# Side-chain choices in a minibinder for the 14 kDa zinc-binding protein

The target is the eukaryotic 14 kDa zinc-binding protein.

Target sequence: MSSEKEAALRRLDDSPTIFDKIIKKEIPSTVVYEDEKVLAFRDINPQAPTHILIIPKVKDGLTGLAKAEERHIEILGYLLYVAKVVAKQEGLEDGYRVVINDGPSGCQSVYHIHVHLLGGRQMNWPPG

Starting minibinder: SREVTEEVFKQLLEAGLSEEDQKELIRLMIKAMMAPGNPEPAFRELSEFAAKYVKKELAEALLQAMRENPGVFQDVSLDAMDELEEIMRRRAQ

Folding the sequences together gives this model.
């Protein structure tokens, strides 16, 4: 049983997700930032007045943060940098929250790493 | 299960959805696939849409399948979206 679940998860590692269709512009999305490496777009299920997802265009095995290796340090840092750039563009001068959900307990719904940028309201503490 | 999700989408594609309903189906599938935290409202919305075209019992089975196997739902949905996009392209010609 454990090996079957691990094999199923590894099979999903290269599987397309809805983010692949968004990157390819095959379905509608509201893009707010894009360059050669990353795409940022508004979440269709916003949980704050500003709710933006920031993703690498090339997954490179990053189905989630738990899959990160040393070679991913640069893209992970860049995702956080883009979050800062987008937060400024969105006028979040009073602050914001950056979230990466990982795995089922982290409420990850799409297994292509994505950074949530949340703002435009008071964020609650503690998170969750 | 995969079989329930496949059967629902098969019946939806065979139902002759209007262009507006095809776009709505795509929108609801996207919401259901991307809903972190509490996806239940998105799952229910899609199930209610399906119930307009399939038997109530099958729409409820889809709802349960989404709760139990979201990854399988996502895989089947991506294939169904490809089929819907092709149907919509043919209608636009």
């Amino acid at each position: 049983m454990s090996s079957e679940k691990e094999a199923a998860l590894r099979r999903l590692d290269d599987s397309p997700t809805i983010f692949d269709k968004i990157i390819k512009k095959e379905i509608p999305s509201t893009v707010v930032y894009e360059d050669e490496k990353v795409l940022a777009f508004r979440d269709i299920n916003p949980q704050a007045p500003t709710h933006i997802l920031i993703i690498p265009k090339v997954k490179d095995g990053l189905t989630g943060l738990a899959k990160a290796e040393e070679r991913h340090i640069e893209i992970l840092g860049y995702l956080l940098y883009v979050a800062k750039v987008v937060a400024k563009q969105e006028g979040l001068e009073d602050g914001y929250r950056v979230v990466i959900n990982d795995g089922p307990s982290g409420c990850q719904s799409v297994y292509h790493i994505h950074v949530h940028l949340l703002g435009g309201r008071q964020m609650n503490w503690p998170p969750g | 299960s995969r079989e329930v999700t496949e059967e629902v989408f098969k019946q939806l594609l065979e139902a002759g959805l209007s262009e507006e309903d095809q776009k709505e189906l795509i929108r609801l599938m996207i919401k259901a696939m991307m809903a972190p935290g509490n996806p239940e409202p998105a799952f229910r919305e899609l199930s209610e849409f399906a119930a307009k075209y399939v038997k109530k019992e099958l729409a409820e089975a889809l709802l349960q399948a989404m709760r139990e196997n979201p990854g399988v739902f996502q895989d089947v949905s991506l294939d169904a979206m490809d089929e819907l996009e092709e149907i919509m392209r043919r209608r636009a010609q």

However plausible they seem, the structures and binding effects described here are computed predictions, not measurements.

## The binder's loop and helix 2

The first mutant carries P36E, in the loop after binder helix 2, and is a far better predicted binder than the starting design. Proline only grazes target N101, C107, S109 and H116. Glutamate hydrogen bonds to target N101, S109, H114 and H116, as well as to the backbone of S109, and rests against Q108, S109 and H114. A carboxylate on a flexible side chain can accept hydrogen bonds from several directions, which probably suits this polar pocket. The mutant becomes the reference, the best design so far, on which each new mutant is built and against which it is judged.

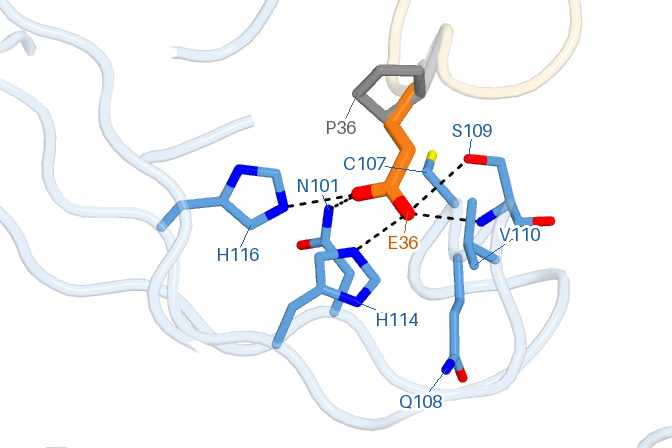
P36E, with the old side chain in gray, the new one in orange and target residues, including N101, S109, H114 and H116, in blue. Each close-up shows one of several predicted models, with close polar atoms joined by dashes; the text follows the consensus of the predictions, so the two can differ.

R27E, in binder helix 2, leaves predicted affinity about the same. Arginine and glutamate alike make only glancing contact with target I44. Neither has a charged partner on the target, which may be why even a charge reversal matters so little. The reference keeps R27.

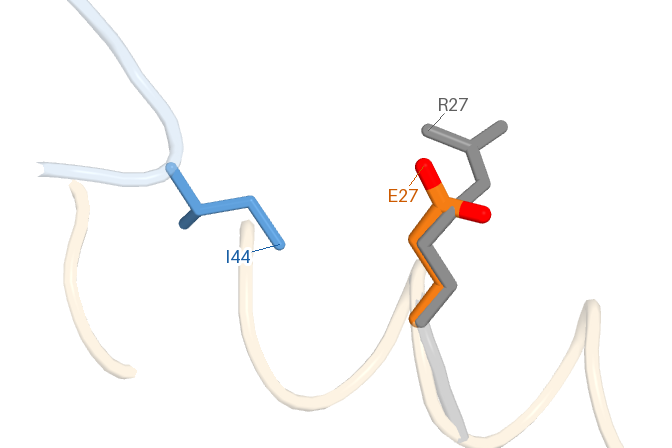
R27E beside target I44.

With K31L, one turn along the same helix, predicted affinity falls. Lysine lies against target I44, and its backbone hydrogen bonds to target N45. Leucine touches both residues but loses that bond, and a new one from the backbone of binder M34 to target S109 evidently does not compensate. Leucine has the same backbone atoms as lysine, so the likely cause is a small change in how the helix sits. K31 stays.

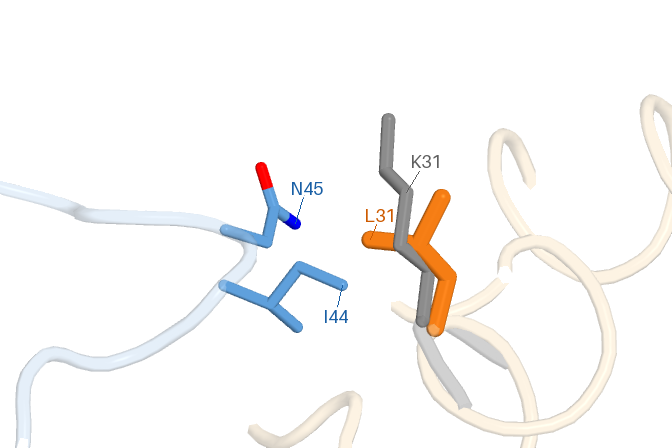
K31L with target I44 and N45.

## The rim and the polar pocket

D75H, in binder helix 5, has no clear effect on predicted binding. Aspartate contacts target R10 and forms a salt bridge with it, whereas histidine merely brushes target S15 and P16. Salt bridges open to water often contribute little net stability, and this may be such a case. The mutation is not carried forward.

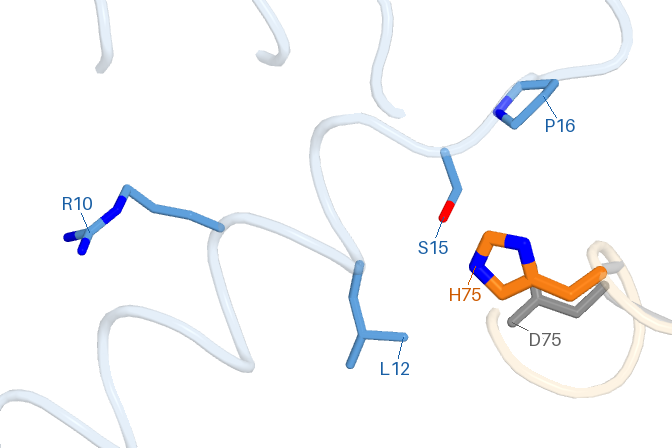
D75H among target R10, L12, S15 and P16.

Back in the binder loop, E36D is predicted to destabilize the complex. Aspartate keeps the charge and still hydrogen bonds to target N101, S109, H114 and H116. Binder Q74 loses its bond to the backbone of target S109, while binder M34, G37 and V72 gain backbone hydrogen bonds. These contacts do not readily explain the decline. One possibility is that a side chain shorter by a methylene group reaches the same partners only by straining the loop. The reference retains E36.

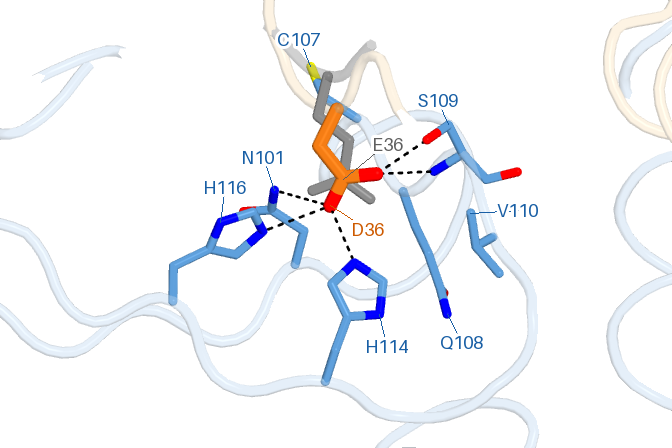
E36D with target N101, Q108, S109, H114 and H116.

R2M, in binder helix 1, is neutral for predicted affinity. Neither arginine nor methionine makes a lasting contact with the target, so the exchange has no evident interaction to improve or spoil. R2 remains.

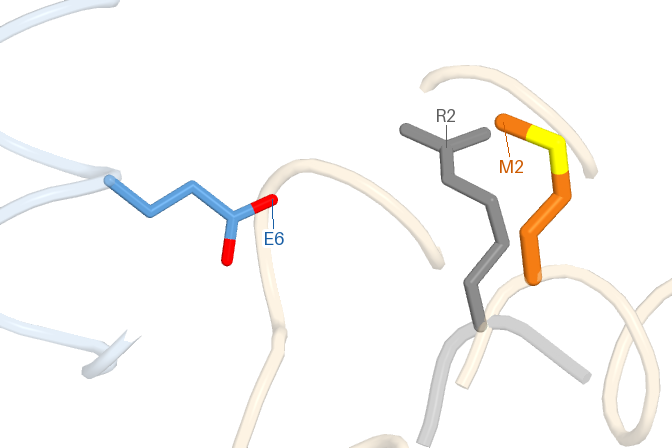
R2M shown with target E6.

## The hydrophobic patch

The mutant with I26L, in binder helix 2, is a better predicted binder. Isoleucine has no regular partner on the target, but leucine reaches target P28. Binder I30 also gains contact with target I18, and binder E85 with target I27, although binder D82 comes near the like charge of target E26. Moving the branch point one carbon away from the backbone may help the helices settle against this nonpolar surface. This mutant, carrying P36E and I26L, is now the reference.

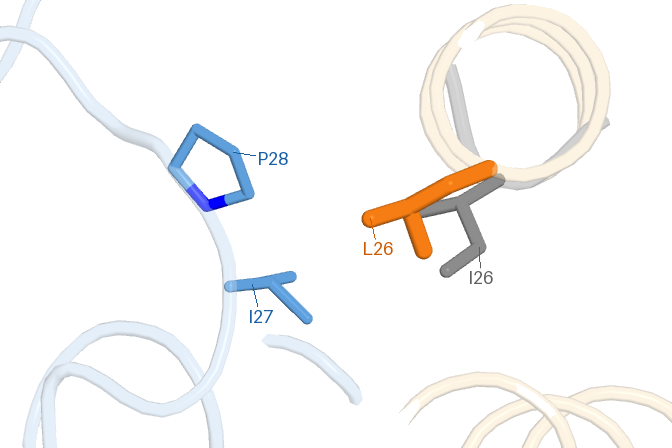
I26L next to target I27 and P28.

Predicted affinity holds steady with M33D, near the end of binder helix 2. Aspartate sits against target I18 just as methionine does. Elsewhere, binder L26 parts from target P28, and binder E85 loses its salt bridge to target K21 and its contact with I27. A charge beside a hydrophobic residue is usually costly, and the contacts do not show why it is tolerated here. The reference is unchanged.

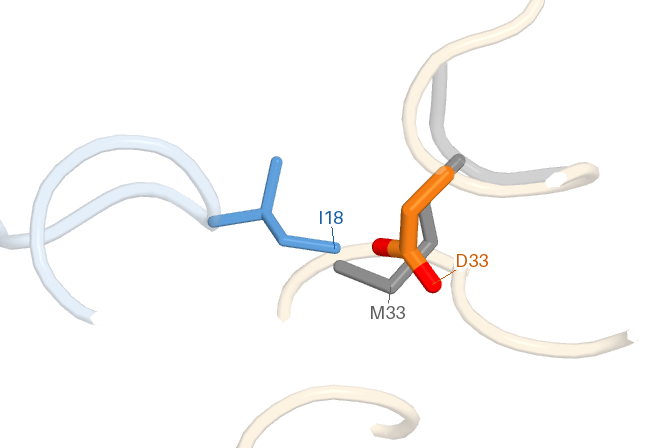
M33D beside target I18.

M81F, in binder helix 5, is predicted to destabilize the complex severely. Methionine lies across target I18 and K21; phenylalanine keeps K21 but trades I18 for I27. Binder I30 also loses target I18, and binder L26 loses P28, despite some new contacts elsewhere. Both side chains are hydrophobic, so shape is the likely problem: methionine can bend to fit a space where a rigid ring displaces its neighbors. M81 is retained.

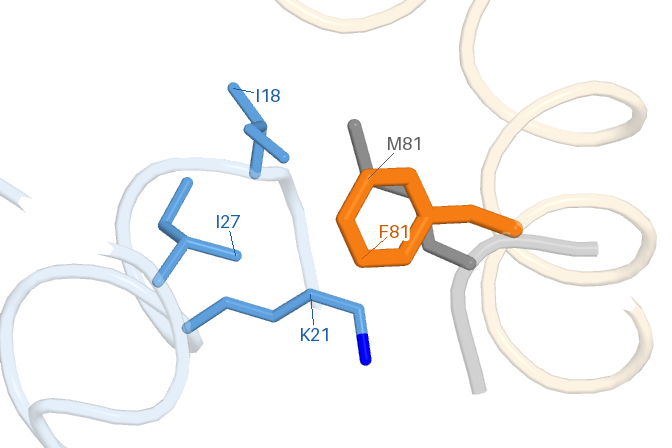
M81F with target I18, K21 and I27.

## The binder's loop and helix 5

E36V makes a far poorer predicted binder. Valine touches only target S109, and all the hydrogen bonds that glutamate makes from this loop position disappear. A short, nonpolar side chain offers nothing to the polar groups of target N101, H114 and H116, which probably accounts for the size of the loss. Glutamate stays.

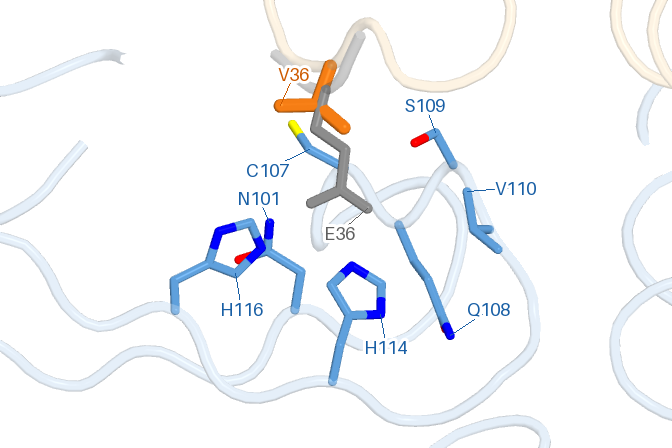
E36V among target N101, S109, H114 and H116.

Predicted affinity drops with D82P, in binder helix 5. Aspartate forms a salt bridge with target K21, though it also lies near the negative charge of target E26. Proline engages neither, and binder L26 and I30 lose their contacts with target P28 and I18, respectively. Proline also lacks the amide hydrogen that a helix uses for its own bonding, so the cost could come from the missing salt bridge, a distorted helix or both. The reference keeps D82.

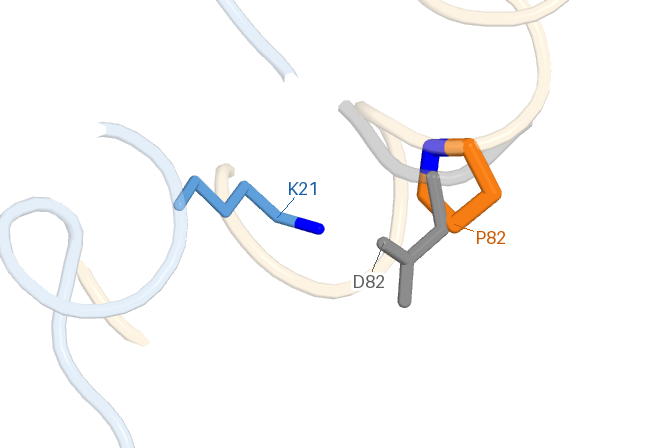
D82P beside target K21.

G37F, in the binder loop, gives neither a better nor a poorer predicted binder. Glycine skims target C107, while phenylalanine spreads over target Q47, H51, V99, N101 and H116. Other contacts rearrange: among the losses are the backbone hydrogen bond from binder A35 to target S109 and the contact of binder L78 with target I18. Gains and losses may cancel, so touching more of the target need not help. The mutation is set aside.

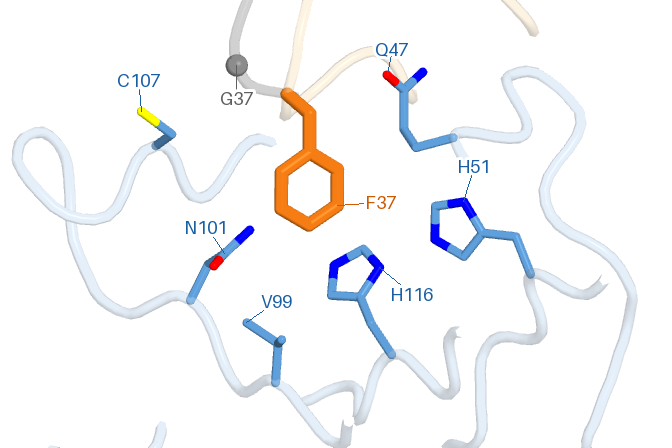
G37F with target Q47, H51, V99, N101, C107 and H116.

S77A leaves the predicted stability of the complex essentially unchanged. This position in binder helix 5 has no persistent contact with the target as either serine or alanine, so removing the hydroxyl takes nothing obvious from the interface. S77 remains.

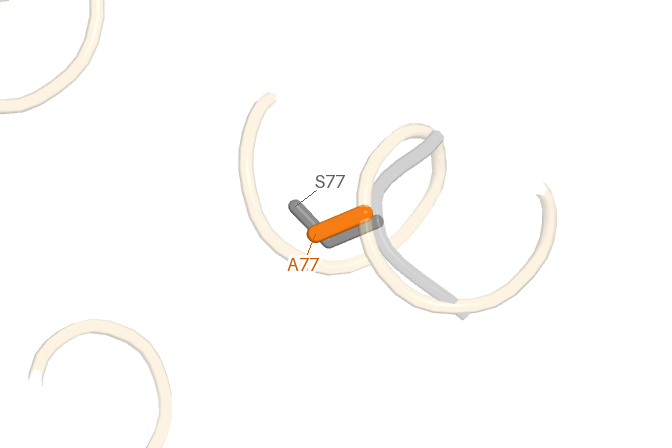
S77A, with no target residue near enough to be drawn.

With G37V, predicted affinity falls. Valine gives up glycine's faint contact with target C107 and finds no replacement, while binder L26 separates from target P28 and binder E85 from target I27. Size alone cannot be the reason, since the larger phenylalanine is tolerated. More plausibly, a β-branched residue restricts the loop without earning new contacts in return. Glycine is kept.

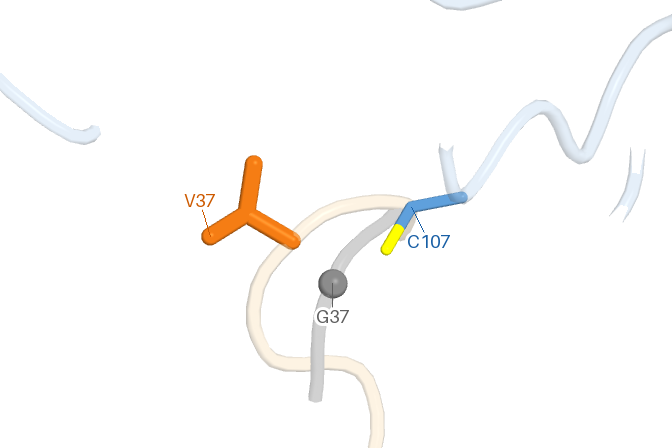
G37V near target C107.

Q74D, in binder helix 5, makes little difference to predicted binding. Glutamine hydrogen bonds to the backbone of target S109, which the shorter aspartate hardly reaches, and binder E85 also slips off target I27. The hydrogen bond from position 74 therefore seems dispensable. The reference stays as it is.

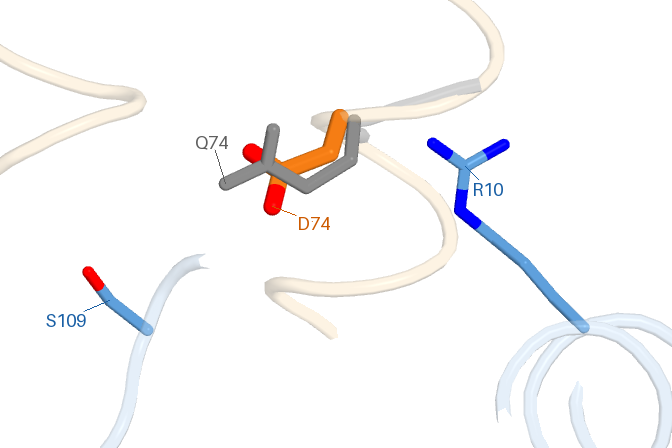
Q74D with target R10 and S109.

E36L is predicted to destabilize the complex greatly. In place of glutamate's hydrogen bonds, leucine makes contact with target F19, L53, V110 and H116, and the binder shifts on the target. Binder I30 loses target I18 and I44, and binder L26 loses P28. Leucine does find nonpolar neighbors, but taken with the valine mutant, the result suggests that they cannot substitute for the polar network. E36 is retained.

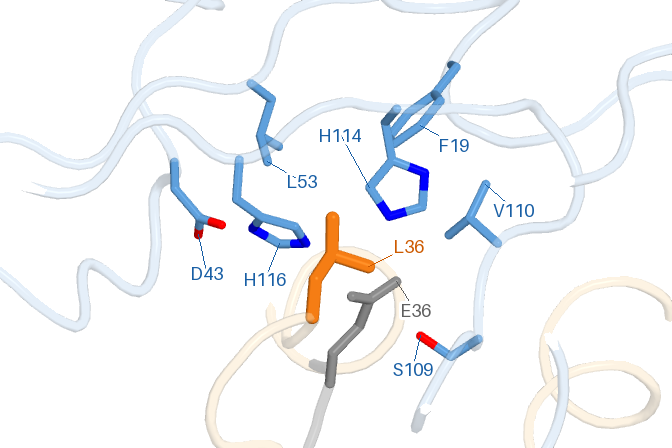
E36L among target F19, D43, L53, S109, V110, H114 and H116.

## The edges of the hydrophobic patch

Predicted affinity rises with E85L, in binder helix 5. Glutamate forms a salt bridge with target K21, but it also presses against the like-charged target E26 and the nonpolar I27. Leucine keeps only the I27 contact. Binder M81 now reaches I27 too, while binder L26 loses target P28. Relief of charge repulsion and a better nonpolar match appear to outweigh the lost salt bridge. This mutant becomes the reference.

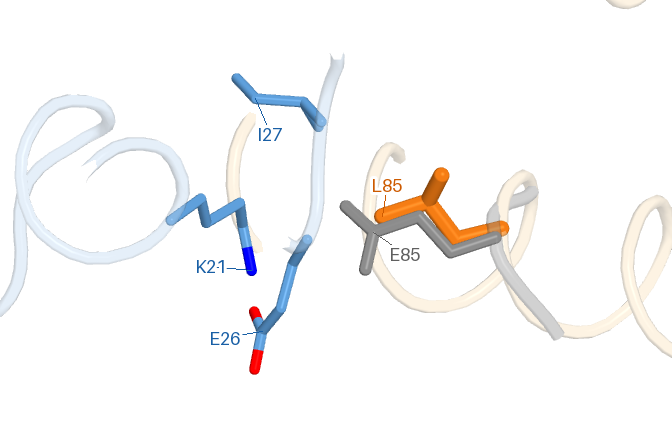
E85L with target K21, E26 and I27.

M33A, in binder helix 2, yields a comparable predicted binder. Methionine rests on target I18, whereas alanine only grazes target I18, S109 and V110. Binder L26 regains target P28 and the backbone of binder V72 bonds to target E6, while binder M81 and L85 lose target I27. Together with M33D, this suggests that the side chain at position 33 contributes little despite lying in the interface. The mutation is not adopted.

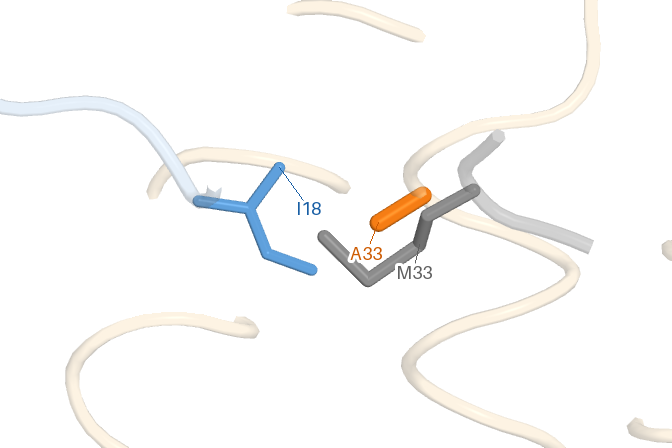
M33A beside target I18.

## The interface as a whole

The best design of the series combines I26L, P36E and E85L. It is a far better predicted binder than the starting design, and its interface is modelled with confidence.

Final sequence: SREVTEEVFKQLLEAGLSEEDQKELLRLMIKAMMAEGNPEPAFRELSEFAAKYVKKELAEALLQAMRENPGVFQDVSLDAMDELLEIMRRRAQ

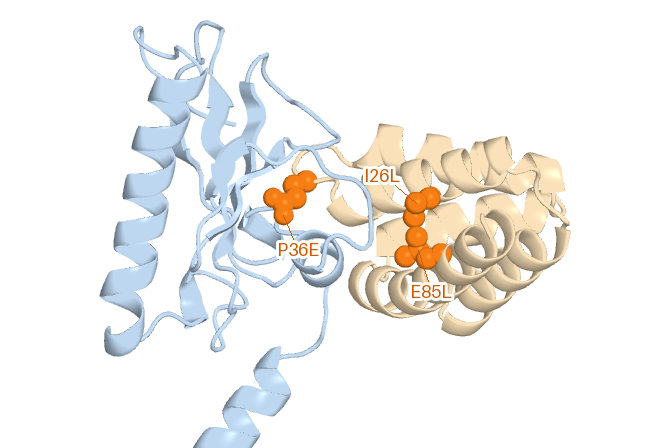
The whole final complex, with the target in pale blue, the binder in pale orange and the side chains that differ from the start as orange spheres.

Above all, the predictions favor glutamate at binder position 36, hydrogen bonding to target N101, S109, H114 and H116. Both polarity and reach seem to count: aspartate is poorer, and proline, valine and leucine are far poorer. At neighboring position 37, glycine or phenylalanine serves, but valine is best avoided.

Around target I18, I27 and P28, the predictions favor nonpolar side chains of suitable shape: methionine strongly over phenylalanine at binder position 81, leucine over glutamate at 85, and leucine over isoleucine at 26. The reason for that last preference is uncertain, because the P28 contact is absent from the final model. Binder I30, M34 and L78 complete the hydrophobic surface, although no mutant tests them.

The predictions also favor keeping binder K31 over leucine beside target I44 and N45, and binder D82 over proline opposite target K21. Binder positions 2, 27, 33, 74, 75 and 77 tolerate the mutations tried. In these models, the target chiefly wants a glutamate in its polar pocket and well-fitted nonpolar side chains on its hydrophobic patch, with no acid at binder position 85 crowding target E26.